A phenylalanine juts from one helix of FliS, a flagellar secretion chaperone from Solirubrobacterales, offering its ring to the nanobody studied here.

Target sequence: MLSLEPGRPMSTHLAASPQAYRESAVLTAPPERLVVMLYDGARRFLYQAAVTMRSGDVQTSHERLRRAEAIIDHLLATLDMSQGEIALQLESIYIFCQRLIGEARMKQDADKLDKVSELLGELRDAWDQVASAPQAARA

Starting nanobody: QLQLVESGGGLVQAGGSLRLSCTASGSAIPMGWFRQGPGKEREFVAVIFILFGITYYVDSVKGRFTISRDNAKNTLYLQMNSLKSEDTAVYYCAAQVERSPDLFDYWGKGTRVTVSS

A model of the two together, with the target as the first chain:
Amino acid sequence: MLSLEPGRPMSTHLAASPQAYRESAVLTAPPERLVVMLYDGARRFLYQAAVTMRSGDVQTSHERLRRAEAIIDHLLATLDMSQGEIALQLESIYIFCQRLIGEARMKQDADKLDKVSELLGELRDAWDQVASAPQAARA
Amino acid sequence: QLQLVESGGGLVQAGGSLRLSCTASGSAIPMGWFRQGPGKEREFVAVIFILFGITYYVDSVKGRFTISRDNAKNTLYLQMNSLKSEDTAVYYCAAQVERSPDLFDYWGKGTRVTVSS
Repeated sequence: MLSLEPGRPMSTHLAASPQAYRESAVLTAPPERLVVMLYDGARRFLYQAAVTMRSGDVQTSHERLRRAEAIIDHLLATLDMSQGEIALQLESIYIFCQRLIGEARMKQDADKLDKVSELLGELRDAWDQVASAPQAARA
Repeated sequence: QLQLVESGGGLVQAGGSLRLSCTASGSAIPMGWFRQGPGKEREFVAVIFILFGITYYVDSVKGRFTISRDNAKNTLYLQMNSLKSEDTAVYYCAAQVERSPDLFDYWGKGTRVTVSS
């Protein structure tokens, strides 16, 4: 059994490398998994923004916060309002998160950024369950 | 159009408890509590979203106050424990019903809570 990449499982193709696998998964992931990845990204940026805010690295904190905000803006902009009440419920949560982030920036309140990450984590976990469910159950 | 009616306010000694209620005349997406202390601006207290029962509290009440909702009765609750004099305020129920750039566009008249030492 030959391998092009050390430590990979059974496959011998380029898709077996960690980077190629991640790129392929993103390109073929269903919309629910893309949403989970966006939540994870926003939470990572919020964490980094909170840590750097506490340490006084204002420039880095601002940049990380801007990236988190861009992800939430994208989630808002791409909501499918034809999904009825669930889309309205998600919209209300995203707008609330935006307001909390704005307040945290103004008051340099890193603890509030952690709370936003907790809120997004609850959403992320719910979406992850949907993304992992059998296709028939989701239809 | 949506009507929000608060009740349950009153006078209580510090360390005591009160339960506020807010009955809505219809469904609302998020519902929340705000309060205005004497000489202060209205401040956020807590919110509950229907989706997954997500809640959020201002830090000064976390661990002492519990927001909950009975969707069948369109009723919002705030259980307030370990009350402090700084919790003295008029408490307002607030809600969002439809898509709006402002999350809380419907408000009750308020119920007064006075915490004596």

All structures are modelled, and every effect on binding is predicted from them rather than measured. Numbering is sequential along each chain, not by an antibody scheme.

That ring, target Phe96, initially meets binder Phe44, Val47, Phe49, Tyr56 and Leu103. The starting design is the current lead until a candidate displaces it.

## Candidate 1

Problem: After I50V and E98S, does predicted binding go down?

Solution: No, it rises sharply, and both substitutions are carried forward. Binder Ile50 rests against target Gln89, whereas the smaller Val50 makes a backbone hydrogen bond to it. Binder Leu51 adds another and trades target Leu90 and Ile93 for Glu85, while binder Phe52 also reaches Gln89. Binder position 98 has no steady contact before or after. The loop may sit better, but neither substitution can be credited alone.

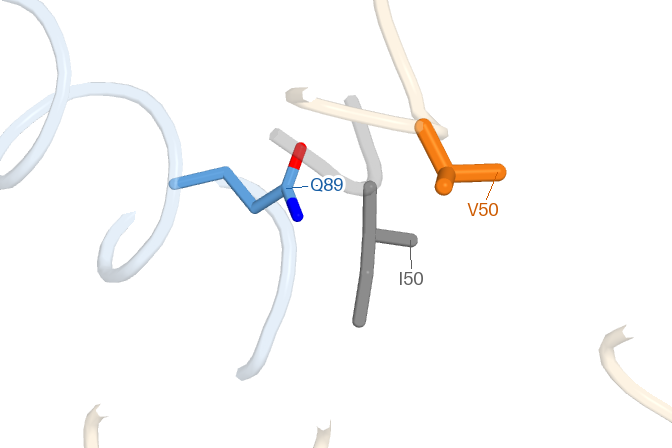
I50V beside target Gln89, with the old side chain gray, the new one orange and the target blue. Here and below, any dashes link polar atoms that lie close in one sampled model; the discussion ignores those that don't recur across predictions.

## Candidate 2

Problem: Would L51H with I54V be expected to mature affinity?

Solution: No, predicted affinity erodes severely, so the lead stands. Binder Leu51 lies against target Glu85, Ile86 and Gln89, and binder Ile54 against target Leu119, Glu122 and Leu123. The candidate cannot be placed reliably, but a polar histidine and a shorter valine may cover these surfaces poorly.

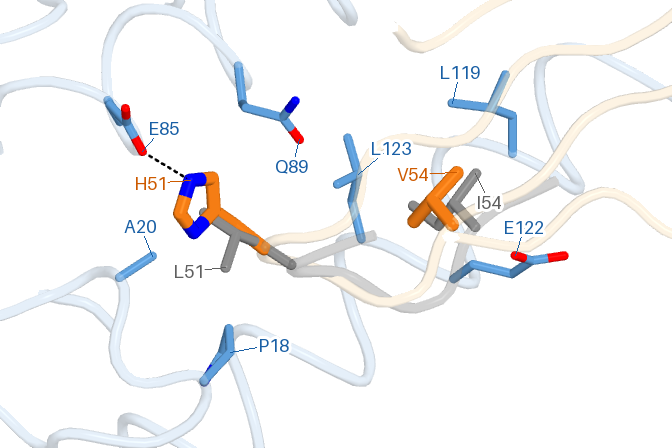
L51H and I54V, with target residues including Glu85, Gln89, Leu119 and Leu123.

## Candidate 3

Problem: Is F52L with P101A predicted to improve on the current lead?

Solution: No, it is a step backward and is dropped. Leu52 gains a backbone hydrogen bond to target Gln89 but loses the ring's reach to target Ile93, Leu123 and Val130. Binder Val50 also loses its bond to Gln89. Ala101 keeps proline's backbone bond to target Arg99, so reduced hydrophobic filling at position 52 is the likelier cause.

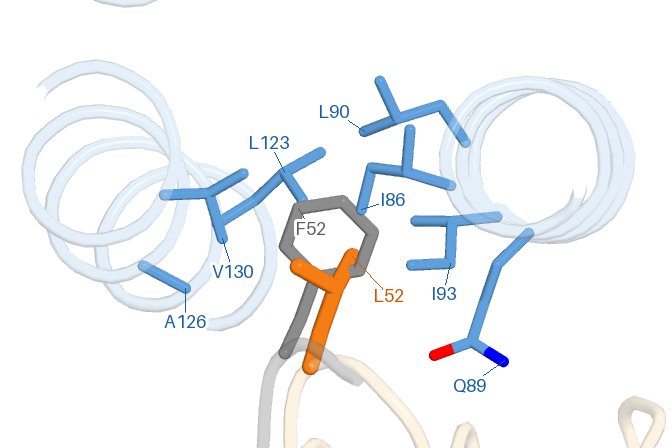
F52L among target Ile86, Gln89, Leu90, Ile93, Leu123, Ala126 and Val130.

## Candidate 4

Problem: True or false: I54F with L103H would boost predicted affinity.

Solution: False; it falls steeply, and neither is kept. In the lead, binder Ile54 meets target Leu119, Glu122 and Leu123, while binder Leu103 covers target Ser92, Ile95 and Phe96. No dependable arrangement emerges afterward. Phenylalanine may crowd the first patch, and histidine may be too polar for the second.

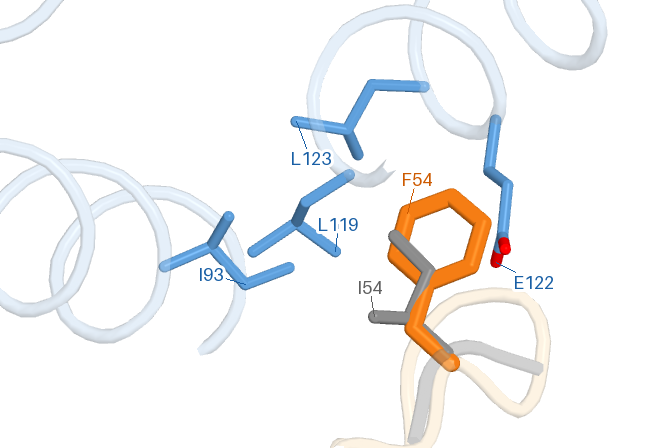
I54F near target Ile93, Leu119, Glu122 and Leu123.

## Candidate 5

Problem: Which is predicted to bind more tightly, the V47T and D102E candidate or the current lead?

Solution: Neither; they look equivalent, so the lead stays. Thr47, similar in shape to valine, still touches target Phe96. Glu102 retains aspartate's salt bridge and backbone hydrogen bond with target Arg99. Preserving shape and charge appears sufficient here.

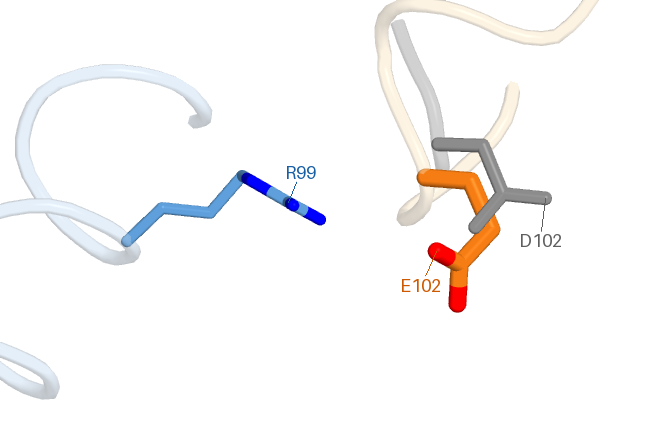
D102E beside target Arg99.

## Candidate 6

Problem: In predicted binding, is P30A with S100G an improvement or a regression?

Solution: A large improvement, and this becomes the current lead. Ala30 grazes target Ser92, where proline has no steady contact, and Gly100 brushes target Ile95 just as serine does. Elsewhere, binder Ile29 gains contact with target Leu88, and binder Ile29 and Phe52 both gain backbone hydrogen bonds to target Gln89. Added backbone freedom from either substitution may let the loops settle closer.

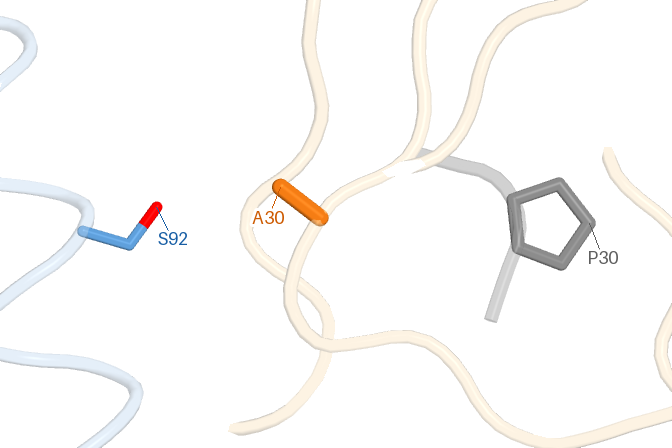
P30A near target Ser92, with the old binder laid onto the new pose.

## Candidate 7

Problem: Does predicted binding drop after F49L and T55V?

Solution: Yes, a long way, and both are discarded. Binder Phe49 spans target Ser92, Ile93 and Phe96, while binder Thr55 only skims target Glu122. The candidate's position is uncertain, but losing a central aromatic ring is a plausible cause.

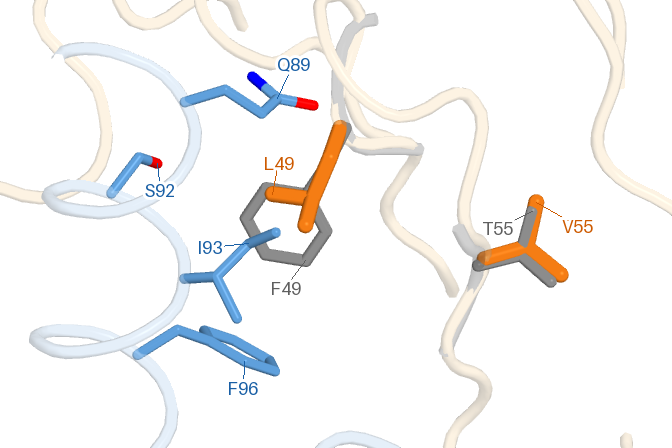
F49L and T55V laid onto the earlier design's pose, with target Gln89, Ser92, Ile93 and Phe96.

## Candidate 8

Problem: Would F52G with I54W count as affinity-maturing?

Solution: No, computed affinity erodes badly, and the lead is unchanged. Binder Phe52 nestles among target Gln89, Leu90, Ile93 and Leu123, the last shared with binder Ile54. No trustworthy complex results. Glycine probably leaves a gap, and tryptophan may be too bulky for isoleucine's place.

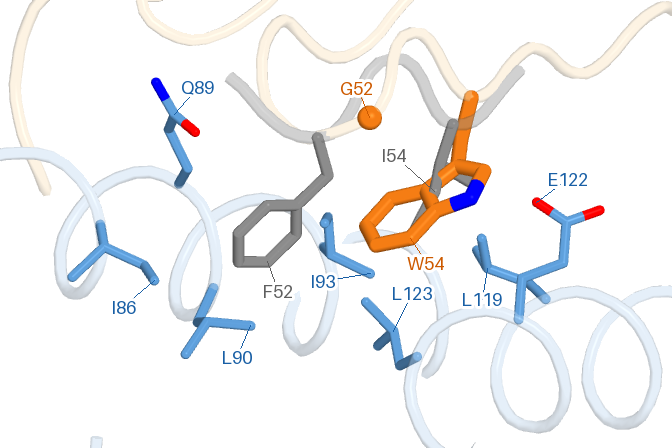
F52G and I54W, with target residues including Leu90, Ile93, Leu119 and Leu123.

## Candidate 9

Problem: Is the F52Y and R99K candidate predicted to surpass the current lead?

Solution: No, it is a large step backward and is set aside. In the lead, binder Arg99 lies along target Met81 and Leu88 and forms a salt bridge with Glu91. The new contacts are unresolved. Lysine keeps the charge but lacks arginine's flat tip, while tyrosine may push a hydroxyl into the greasy surroundings of binder Phe52.

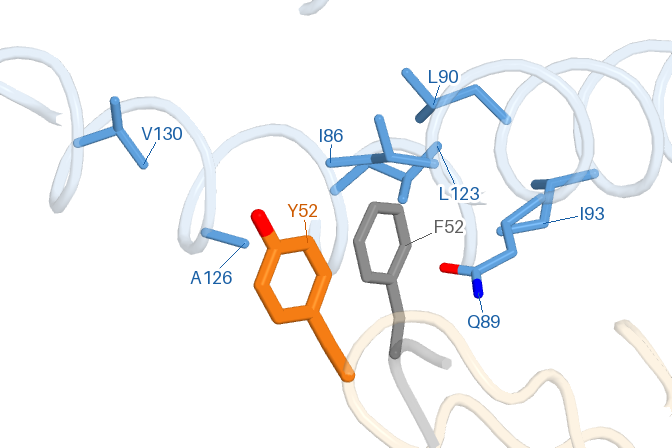
F52Y, with target residues including Leu90, Ile93, Ala126 and Val130.

## Candidate 10

Problem: True or false: I29R with F52T would raise affinity.

Solution: False; predicted affinity drops greatly, so the lead holds. Arg29 preserves isoleucine's contacts with target Leu88 and Gln89. Thr52 adds a hydrogen bond to Gln89 but gives up target Leu90, Ile93 and Leu123, and binder Leu103 leaves target Ile95. The polar bond seems a poor exchange for hydrophobic burial.

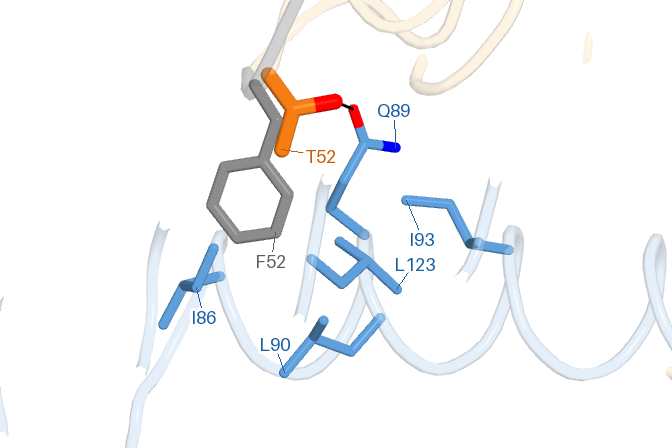
F52T among target Ile86, Gln89, Leu90, Ile93 and Leu123.

## Candidate 11

Problem: Compare F52Y plus Y56A with the current lead: which is modelled to bind more tightly?

Solution: The lead, by far, and it remains. Binder Tyr56 covers target Phe96, Leu100, Lys115 and Leu119, a span alanine is unlikely to match. Without a reliable placement, that loss cannot be separated from the hydroxyl added at binder position 52.

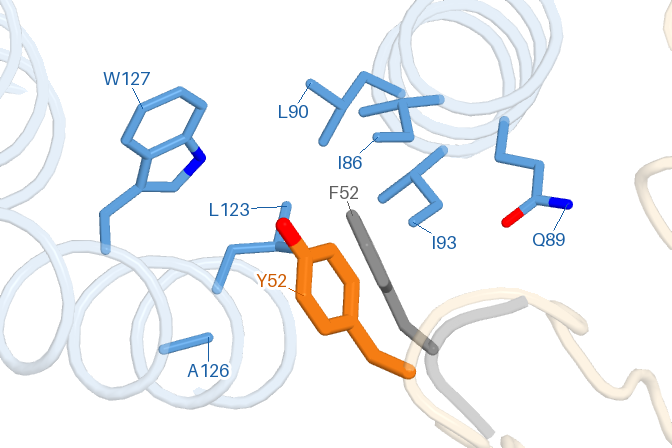
F52Y, with target residues including Leu90, Ile93, Leu123 and Trp127.

## Candidate 12

Problem: Is Q96E with S98R an improvement or a regression in predicted binding?

Solution: A regression, so neither is adopted. Binder Glu96 keeps glutamine's hydrogen bond to target Ser92, and Arg98, like serine, finds no lasting partner. Binder Arg99 gains packing against target Glu91, while binder Leu103 loses target Ile95. These small shifts do not clearly explain the decline.

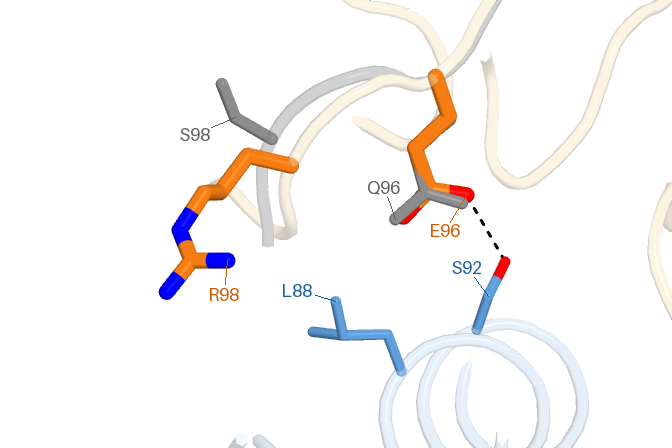
Q96E and S98R near target Leu88 and Ser92.

## Candidate 13

Problem: Do T55G and R99L lower predicted binding?

Solution: Yes, greatly, and the lead stays. Binder Leu99 touches target Leu88, Glu91 and Ser92 but forfeits arginine's salt bridge to Glu91 and contact with Met81. Gly55 still skims target Glu122. Binder Phe52 loses its bond to target Gln89, and binder Leu103 its contact with target Ile95. The missing charge pair may matter, as may a looser backbone at glycine.

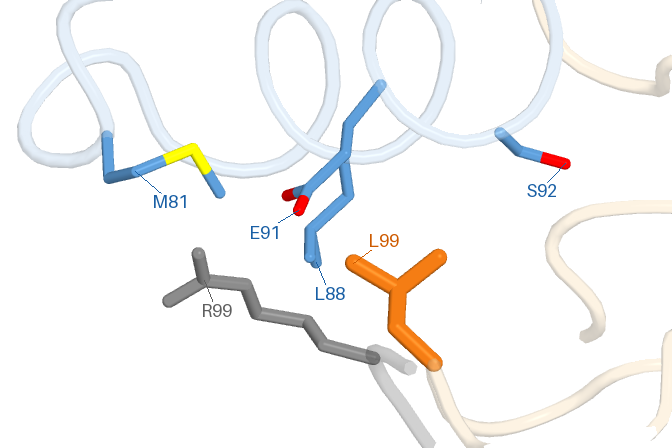
R99L among target Met81, Leu88, Glu91 and Ser92.

## Candidate 14

Problem: Would F52Y with R99M mature affinity?

Solution: No, expected affinity erodes heavily, and both are dropped. The candidate finds no convincing placement. Methionine cannot reproduce binder Arg99's salt bridge with target Glu91, and tyrosine may suit target Leu90, Ile93 and Leu123 less well than phenylalanine. Neither effect is isolated.

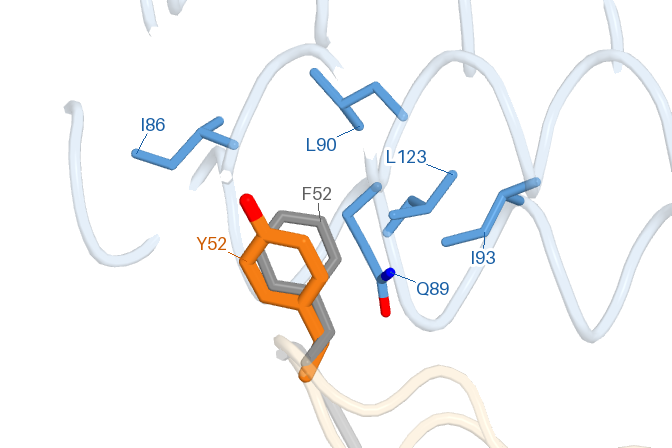
F52Y laid onto the earlier design's pose, with target Ile86, Gln89, Leu90, Ile93 and Leu123.

## Candidate 15

Problem: Is L51F with Y56F a predicted improvement on the current lead?

Solution: No, it is roughly equal, and the lead is retained. Phe51 keeps leucine's contacts with target Glu85, Ile86 and Gln89, and Phe56 keeps tyrosine's with target Phe96, Leu100, Lys115 and Leu119. Binder Phe52 trades target Ile93 for Ala126. The hydroxyl of binder Tyr56 appears dispensable.

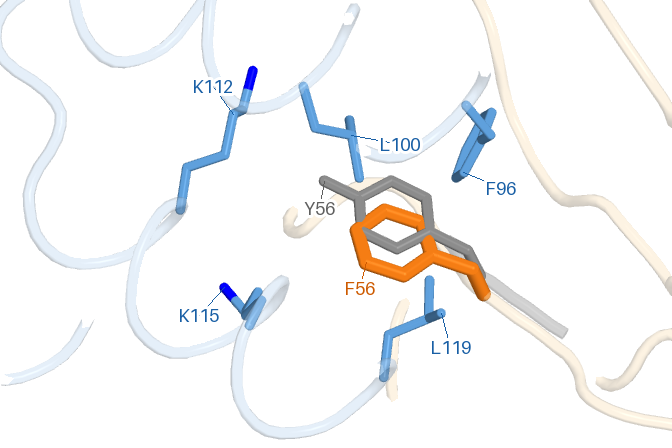
Y56F among target Phe96, Leu100, Lys112, Lys115 and Leu119.

## Candidate 16

Problem: True or false: Y56D with Q96R would boost affinity.

Solution: False; predicted affinity goes down, and neither is kept. Of tyrosine's partners, Asp56 retains only target Phe96. Binder Arg96 still bonds to target Ser92 and adds a salt bridge to target Glu91, which also gains a backbone bond from binder Gly100. However, binder Arg99, Pro101 and Leu103 lose interactions with target Leu88, Arg99 and Ile95, respectively. The new polar links apparently fail to offset the losses.

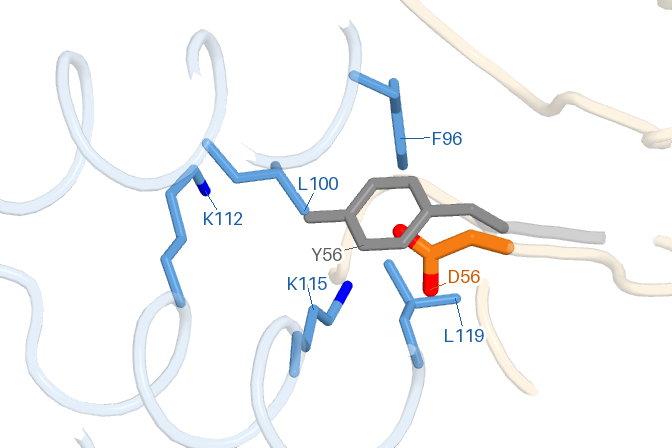
Y56D among target Phe96, Leu100, Lys112, Lys115 and Leu119.

## What FliS wants from a binder

The best design is candidate 6, carrying P30A, I50V, E98S and S100G. It is predicted to bind far better than the start, with a confidently modelled interface.

Final sequence: QLQLVESGGGLVQAGGSLRLSCTASGSAIAMGWFRQGPGKEREFVAVIFVLFGITYYVDSVKGRFTISRDNAKNTLYLQMNSLKSEDTAVYYCAAQVSRGPDLFDYWGKGTRVTVSS

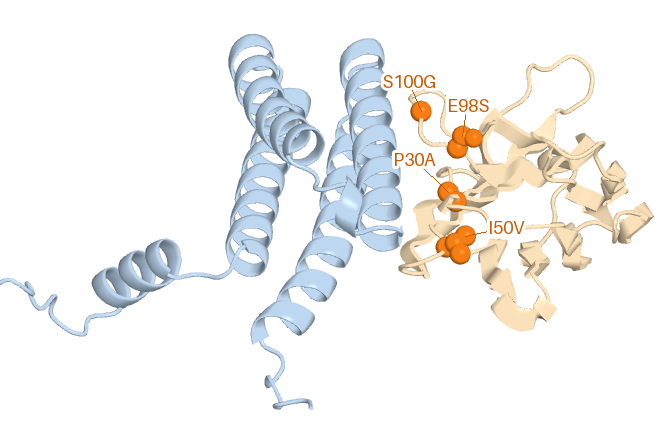
The final complex, with the target pale blue, the binder pale orange and side chains that differ from the start as orange spheres.

The predictions favor broad hydrophobic cover, with binder Phe44, Val47, Phe49, Leu103 and an aromatic residue at 56 around target Phe96, and binder Phe52 and Ile54 against target Leu123 and its neighbors. They also favor backbone hydrogen bonds from binder positions 29, 50, 51 and 52 to target Gln89, a network seen with small residues at binder positions 30, 50, 98 and 100. Charge pairs complete the interface: binder Arg99 with target Glu91, and an acidic binder residue 102 with target Arg99.

On the binder, threonine at 47 and phenylalanine at 51 appear tolerated. The predictions discourage shrinking the rings at 49, 52 or 56, adding polarity at 52 or 103, resizing Ile54 and replacing Arg99. Because the substitutions come in pairs, each preference remains an inference.